# Fitting a nanobody to bacterial glutaredoxin

How does a binder hold a surface where greasy side chains, polar groups and a positive charge lie close together? That is the problem at this site on bacterial glutaredoxin, a small redox protein. Covering hydrocarbon is generally favorable, but a polar group that loses its water needs a new partner.

Target sequence: MKLVTIYTGPLCNYCDAAKRLLARNNVEYKEINIATVEGAMEEMIKKANGKRTIPQIFFDDQHIGGYDETRALEKENKLLELLK

Starting nanobody: EVQLVESGGGVVQPGGSLRLSCAASGFTISSYQMYWYRQAAGIERELIASIDRDGDTAYVDSVKGRFTISRDNSENTMYLQMNSLRAEDTGLYYCAKLKEESPGYQWPLESDIDVWGQGTLVTVSS

Predicted starting complex, target first:
């Protein structure tokens, strides 16, 4: 199973929604808060090909995107397939 | 000229209410993510609330349920309704405009803000 990483931060309603989505699918994830983890915002931007919005979600090194992209995978029943 | 002007600050007792205004000129307020910050004496400014282009609002835990952002696009003005005020809410309140339009939520560095207001002082004292 791939490692799921989610970059989050304060005042982020869709970060909370993304975490709930992962949890209801029994997907464990590593949360990196860009406001409290030194260097994390710069790391996220680099890995997300310049995107500055949160959340940003990765399966190993694969950039999935934010909440909307992950929710689309869930609706298509492809979320767990991509994690294998 | 792009400008933000805060108003509505004042002195209030604990448990009281204030409504702050942030009047924007030189740009359309609903086209940008907007923020409220506050600064207590001797502390760096802290982001406390945001409203995005679609009107989605978010708050830090310390103000959630007590503070409400709204905006009136016809008046090009953002508001902060502050209820159940506490001594810890005392500070200078700023509104801020994100430099670039963003399709989603962006947690801003101060360098991402291109316009700040001059601030309005809120004092909560017994």
């Amino acid at each position: 199973m791939k490692l799921v990483t989610i970059y989050t931060g304060p005042l982020c309603n869709y970060c909370d929604a993304a975490k709930r989505l992962l949890a209801r699918n029994n997907v464990e994830y590593k949360e990196i808060n860009i406001a409290t983890v030194e260097g994390a915002m710069e790391e996220m931007i680099k890995k997300a090909n310049g995107k500055r919005t949160i959340p940003q979600i990765f399966f190993d090194d694969q950039h999935i995107g934010g909440y909307d992209e992950t929710r689309a995978l869930e609706k298509e029943n492809k979320l767990l397939e991509l994690l294998k | 000229e792009v400008q933000l002007v805060e108003s509505g600050g004042g002195v209030v007792q604990p448990g009281g209410s204030l409504r702050l205004s942030c009047a924007a000129s030189g740009f359309t307020i609903s086209s940008y993510q907007m923020y409220w910050y506050r600064q207590a004496a001797g502390i760096e400014r802290e982001l406390i609330a945001s409203i995005d282009r679609d009107g989605d609002t978010a708050y830090v835990d310390s103000v959630k349920g007590r503070f409400t952002i709204s905006r009136d696009n016809s008046e090009n003005t953002m508001y902060l309704q502050m209820n159940s005020l506490r001594a810890e809410d005392t500070g200078l309140y700023y509104c801020a405009k994100l430099k670039e339009e963003s399709p989603g939520y962006q947690w801003p560095l101060e360098s991402d803000i291109d316009v700040w207001g001059q601030g309005t002082l809120v004092t909560v004292s017994s």

All structures and binding changes here come from a computer model judging predicted interfaces, not from measurement. Numbering runs sequentially along each chain, not by an antibody scheme.

At the start, the binder's CDR3 loop sets Y105 against target L11, C12 and I54, W107 and L109 near target M41, and Q106 and D112 at target R52. Its CDR2 loop and framework gather around target L11. Each round is compared with the parent sequence, the best design so far.

## 1. D56V

What happens when valine replaces an aspartate in CDR2?

Prediction: D56V is predicted to be harmful. Binder D56 only grazes target Y14, and the valine variant has no reliable pose, so contacts do not explain the loss. The parent sequence stands.

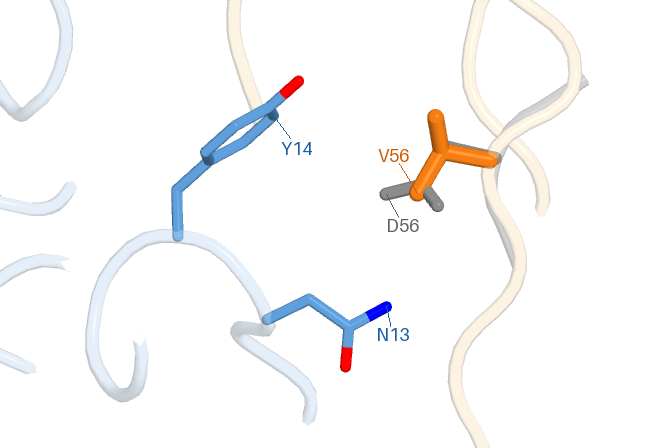
D56V beside target N13 and Y14, with the old side chain gray, the new one orange and target residues blue. Here and below, any dashes link polar atoms that lie close in one sampled model; the description keeps to bonds found in a majority of the models.

## 2. W107P and L109F

Suppose CDR3 trades tryptophan for proline and leucine for phenylalanine?

Prediction: The pair is predicted to be neutral and is not kept. Binder W107 rests on target P10, I34, A35 and M41, and binder L109 also meets M41. The variant cannot be placed with confidence, so we cannot say whether those contacts are replaced.

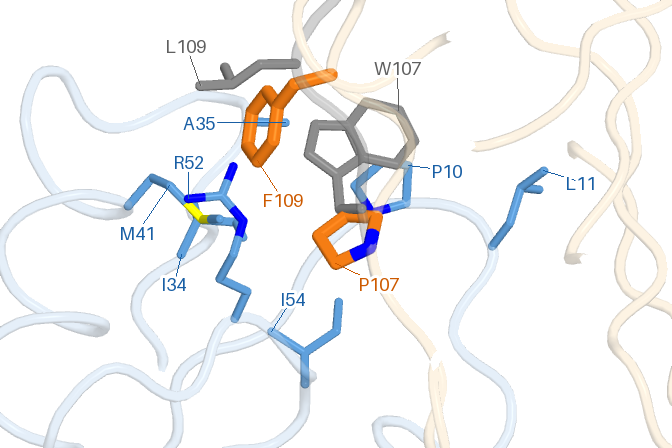
W107P and L109F near target P10, I34, A35 and M41.

## 3. A58G

How much does removing a methyl group from CDR2 matter?

Prediction: A58G is predicted to be strongly beneficial and enters the parent sequence. Alanine presses on target L11, whereas glycine hardly reaches it. Elsewhere, binder D56 settles against target Y14 and binder P103 against target T53, while binder Y105 loses its hydrogen bond to the L11 backbone. The extra room or backbone freedom may let the nanobody seat differently.

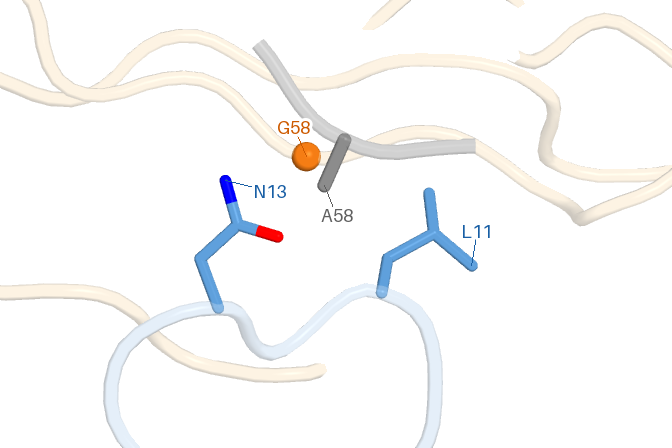
A58G beside target L11 and N13.

## 4. Y105F

What if this CDR3 tyrosine loses its hydroxyl?

Prediction: Y105F is predicted to be severely deleterious, so tyrosine stays. Binder Y105 lies against target P10, L11, C12 and I54, pairs backbone to backbone with I54, and hydrogen-bonds to the P10 backbone. Phenylalanine cannot make that last bond, a likely cause, although the variant's pose is uncertain.

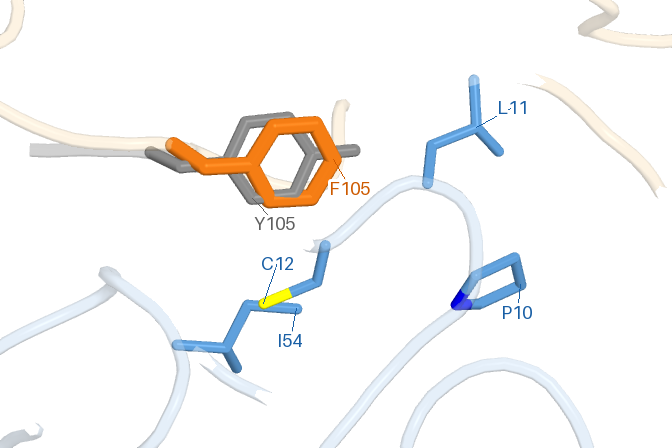
Y105F among target P10, L11, C12 and I54.

## 5. D56V and S102V

What do valines in both CDR2 and CDR3 do?

Prediction: Together they are predicted to be helpful, and both carry forward. Binder D56 touches and hydrogen-bonds to target Y14; V56 gives up the bond but lies against both N13 and Y14. Binder V102 rests on target T53, which serine only skims, while binder P103 eases away from it.

Recall that D56V alone is predicted to be harmful in round 1. Either S102V outweighs a cost, or G58 alters what suits position 56.

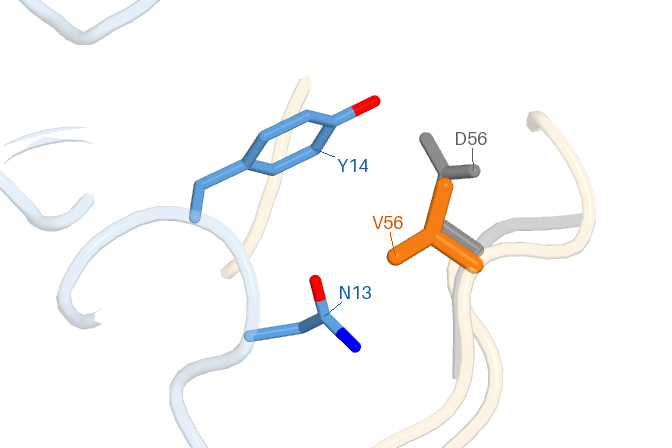
D56V beside target N13 and Y14.

## 6. Q106Y and W107V

What if CDR3 gains an aromatic ring at one position and loses its neighbor's?

Prediction: This combination is predicted to be very harmful and is dropped. In the parent sequence, Q106 leans on target R52 and W107 covers target P10, I34, A35 and M41. No dependable pose emerges. Valine may cover too little, but round 2 tolerates proline there in another background, so Q106Y may share or carry the blame.

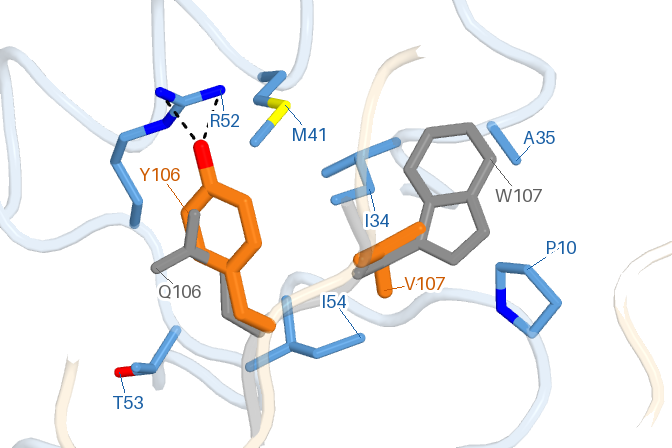
Q106Y and W107V near target P10, I34, A35, M41 and R52.

## 7. Y59V and D112L

How do aliphatic side chains fare in place of a CDR2 tyrosine and a CDR3 aspartate?

Prediction: They are predicted to be strongly deleterious, and neither is retained. Binder Y59 has only glancing contact with target L11, but binder D112 forms a salt bridge with target R52. Leucine cannot pair with that charge, a plausible cause, though the variant's placement is unresolved and Y59V may contribute.

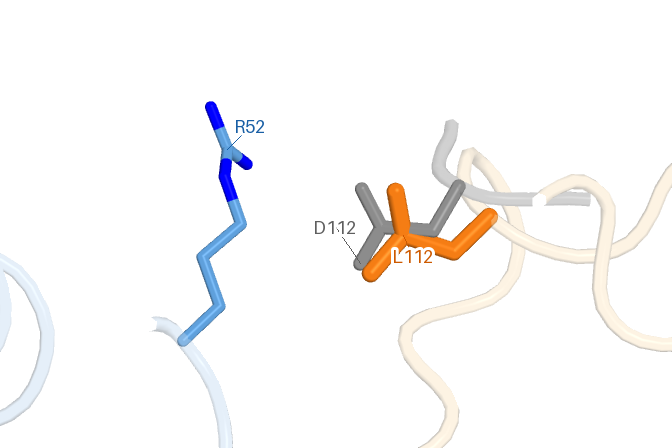
D112L beside target R52.

## 8. P103R and Q106M

What follows when CDR3 takes arginine for proline and methionine for glutamine?

Prediction: The changes are predicted to be beneficial, and both join the parent sequence. Binder R103, like proline, sits at the fringe of target T53, and M106, like glutamine, lies along target R52. Methionine may suit the hydrocarbon stem of R52, or losing proline may relax the loop. The similar contacts do not decide the matter.

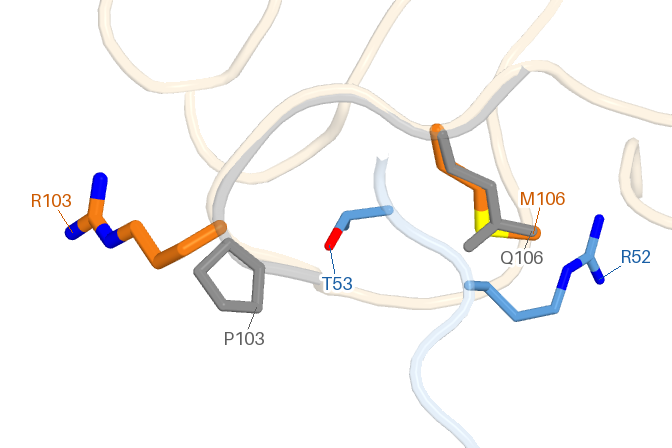
P103R and Q106M near target R52 and T53.

## 9. Y59W and Y105N

Suppose one tyrosine grows to tryptophan while another shrinks to asparagine?

Prediction: The result is predicted to be very harmful, so both tyrosines remain. Binder Y59 is marginal to target L11, whereas Y105 spans target P10, L11, C12 and I54. Asparagine is probably too short to do the same, but there is no trustworthy pose, and W59 is not tested alone.

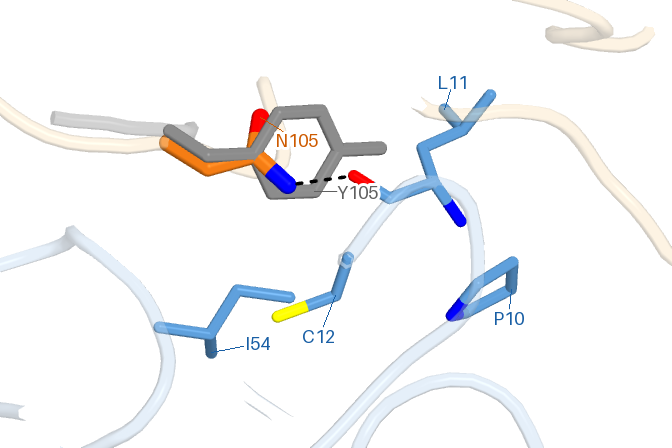
Y105N among target P10, L11, C12 and I54.

## 10. V56A and Y59S

What comes of making two CDR2 side chains smaller?

Prediction: Trimming them is predicted to be deleterious, and the parent sequence holds. Binder V56 contacts target N13 and Y14, while alanine keeps no consistent contact. Binder S59 brushes target L11 much as tyrosine does. That points toward lost packing at 56, without isolating it.

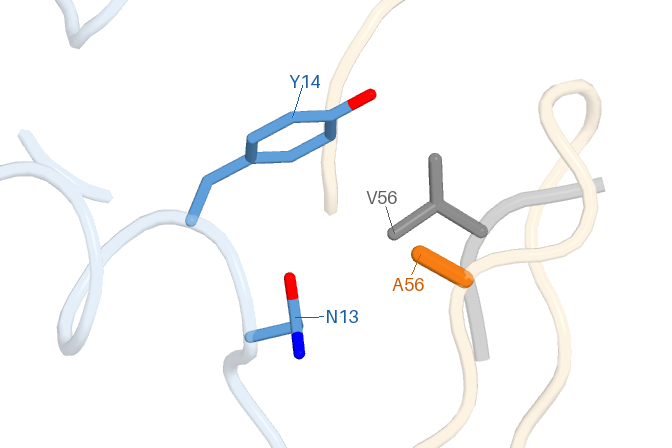
V56A beside target N13 and Y14.

## 11. W107Y

Does it matter which aromatic residue occupies this CDR3 position?

Prediction: W107Y is predicted to be harmless, but brings no gain and is not adopted. Tyrosine keeps tryptophan's contacts with target P10, I34 and A35, loses M41 and adds a backbone hydrogen bond to target R52. The loss and gain may roughly cancel.

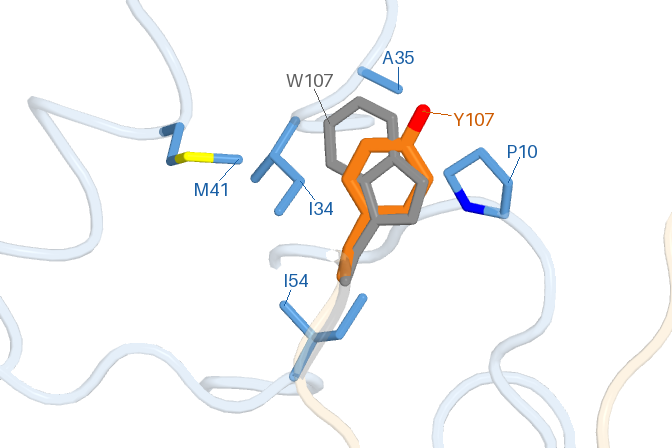
W107Y near target P10, I34, A35 and M41.

## 12. G58E and G104Q

What happens when glycines in CDR2 and CDR3 acquire side chains?

Prediction: The additions are predicted to be severely deleterious and are discarded. Binder G58 just reaches target L11, and G104 just reaches target T53. The variant has no settled pose. Crowding at 58 would fit round 3, though position 104 may also need glycine's small size or flexibility.

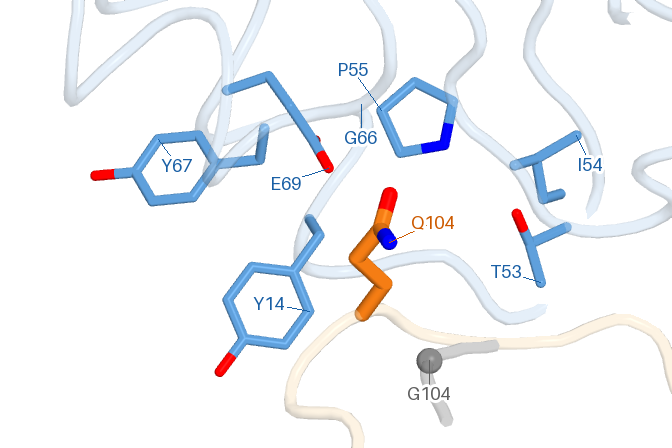
G104Q with nearby target residues, including Y14, T53 and I54.

## 13. Y105L

How does leucine compare with tyrosine in CDR3?

Prediction: Y105L is predicted to be very harmful, and the parent sequence is unchanged. Leucine offers neither the flat ring that meets target L11, C12 and I54 nor the hydroxyl that bonds to target P10. Its pose is uncertain, but together with Y105F it suggests that hydrophobic bulk is insufficient here.

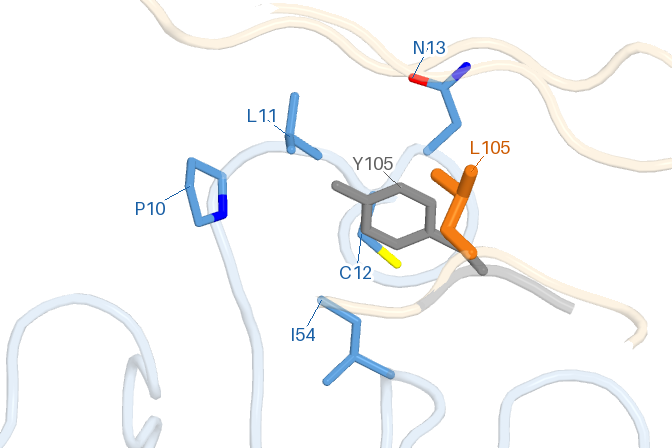
Y105L among target P10, L11, C12, N13 and I54.

## 14. R103F and M106D

What if CDR3 exchanges arginine for phenylalanine and methionine for aspartate?

Prediction: The exchange is predicted to be strongly deleterious and is set aside. Binder R103 scarcely meets target T53, while M106 lies against target R52. You might expect an acid to suit arginine, but short aspartate may sacrifice packing without reaching the charge. With no reliable pose and R103F alongside, that remains conjecture.

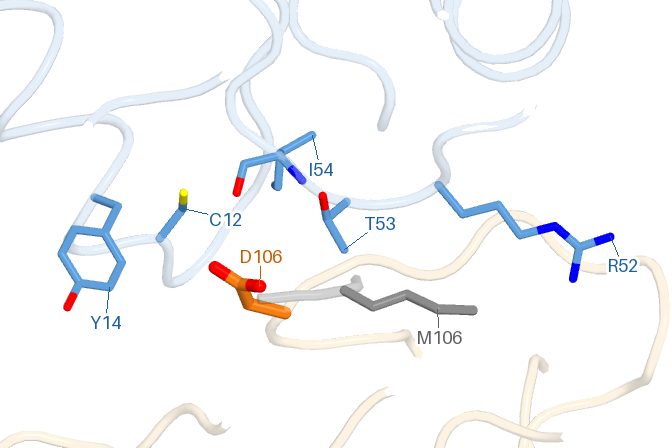
M106D near target R52, T53 and I54.

## 15. R103S

What does serine do in place of that CDR3 arginine?

Prediction: R103S is predicted to be neutral, so arginine stays. Both residues only skim target T53, and binder T57 gains a backbone hydrogen bond to target N13 without evident benefit. Arginine's charge therefore seems unlikely to explain round 8.

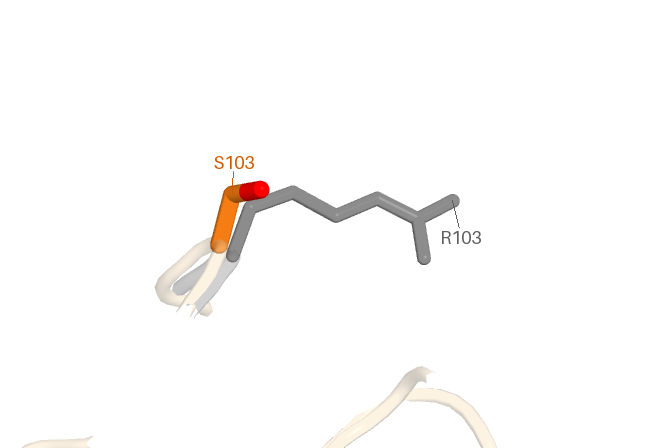
R103S, with no target residue close enough to be drawn.

## 16. T57Q

And if a CDR2 threonine lengthens to glutamine?

Prediction: This change is predicted to be harmless, without improving on the parent sequence, which keeps threonine. Either residue makes only slight contact with target N13, so the side chain probably contributes little.

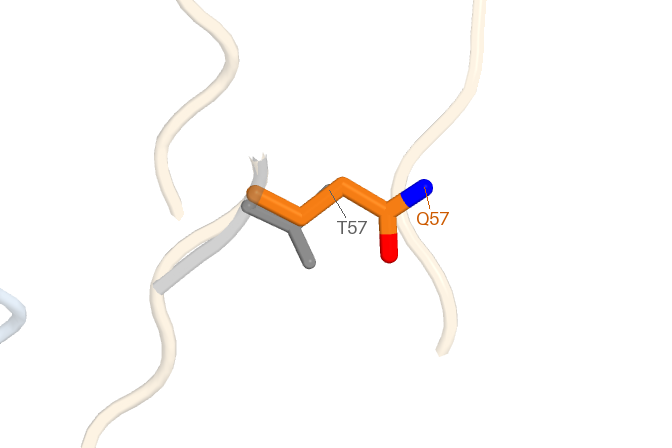
T57Q, with no target residue near enough to show.

## 17. G104L and L109V

What results when CDR3 gains bulk at a glycine and loses some at a leucine?

Prediction: The pair is predicted to be very harmful and is not kept. Binder G104 borders target T53, and L109 rests on target M41. The variant cannot be confidently positioned. Both variants that replace G104 fare much worse, suggesting a need for glycine, but each carries another change.

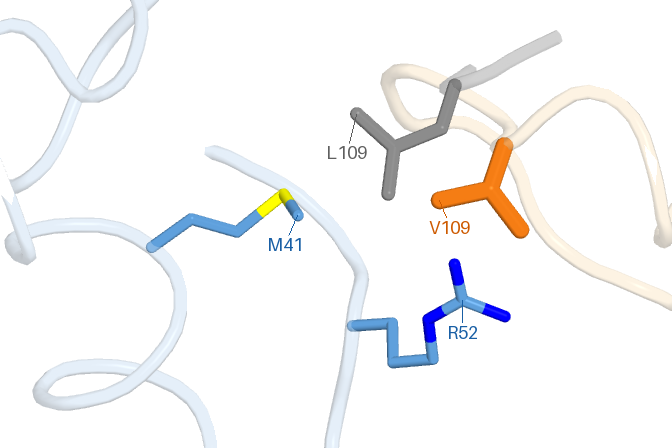
L109V near target M41 and R52.

## What this target wants

The best design comes from round 8. It carries D56V, A58G, S102V, P103R and Q106M, and is predicted to bind far better than the start, with a confidently modelled interface.

Final sequence: EVQLVESGGGVVQPGGSLRLSCAASGFTISSYQMYWYRQAAGIERELIASIDRDGVTGYVDSVKGRFTISRDNSENTMYLQMNSLRAEDTGLYYCAKLKEEVRGYMWPLESDIDVWGQGTLVTVSS

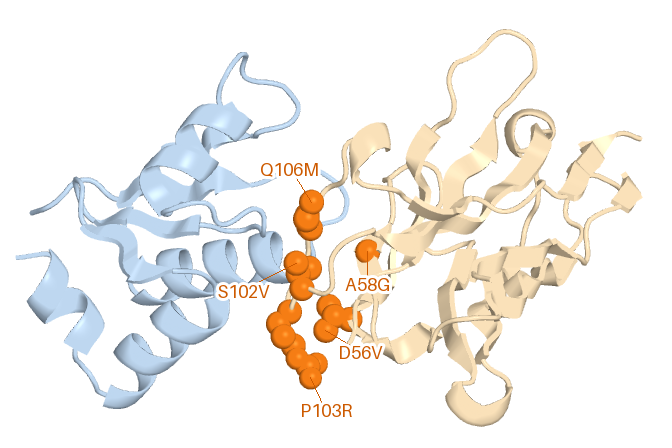
The whole final complex, with the target pale blue, the binder pale orange and side chains that differ from the start as orange spheres.

Most clearly, the predictions favor tyrosine at binder position 105, with its ring against target L11, C12 and I54 and its hydroxyl at the P10 backbone. They also favor glycine at 58, beside target L11, which the framework's L47 and V60 cover. At 107, either tryptophan or tyrosine suits target P10, I34 and A35.

Paired changes give more tentative support to valine at 56 against target N13 and Y14, valine at 102 against target T53, and methionine at 106 with aspartate at 112 around target R52. Binder L109 completes the contact with target M41, while positions 57 and 103 show some tolerance.

The predictions argue against replacing binder Y105 or enlarging G58 and, less certainly, against adding a side chain at 104, placing an acid at 106 or removing the charge at 112.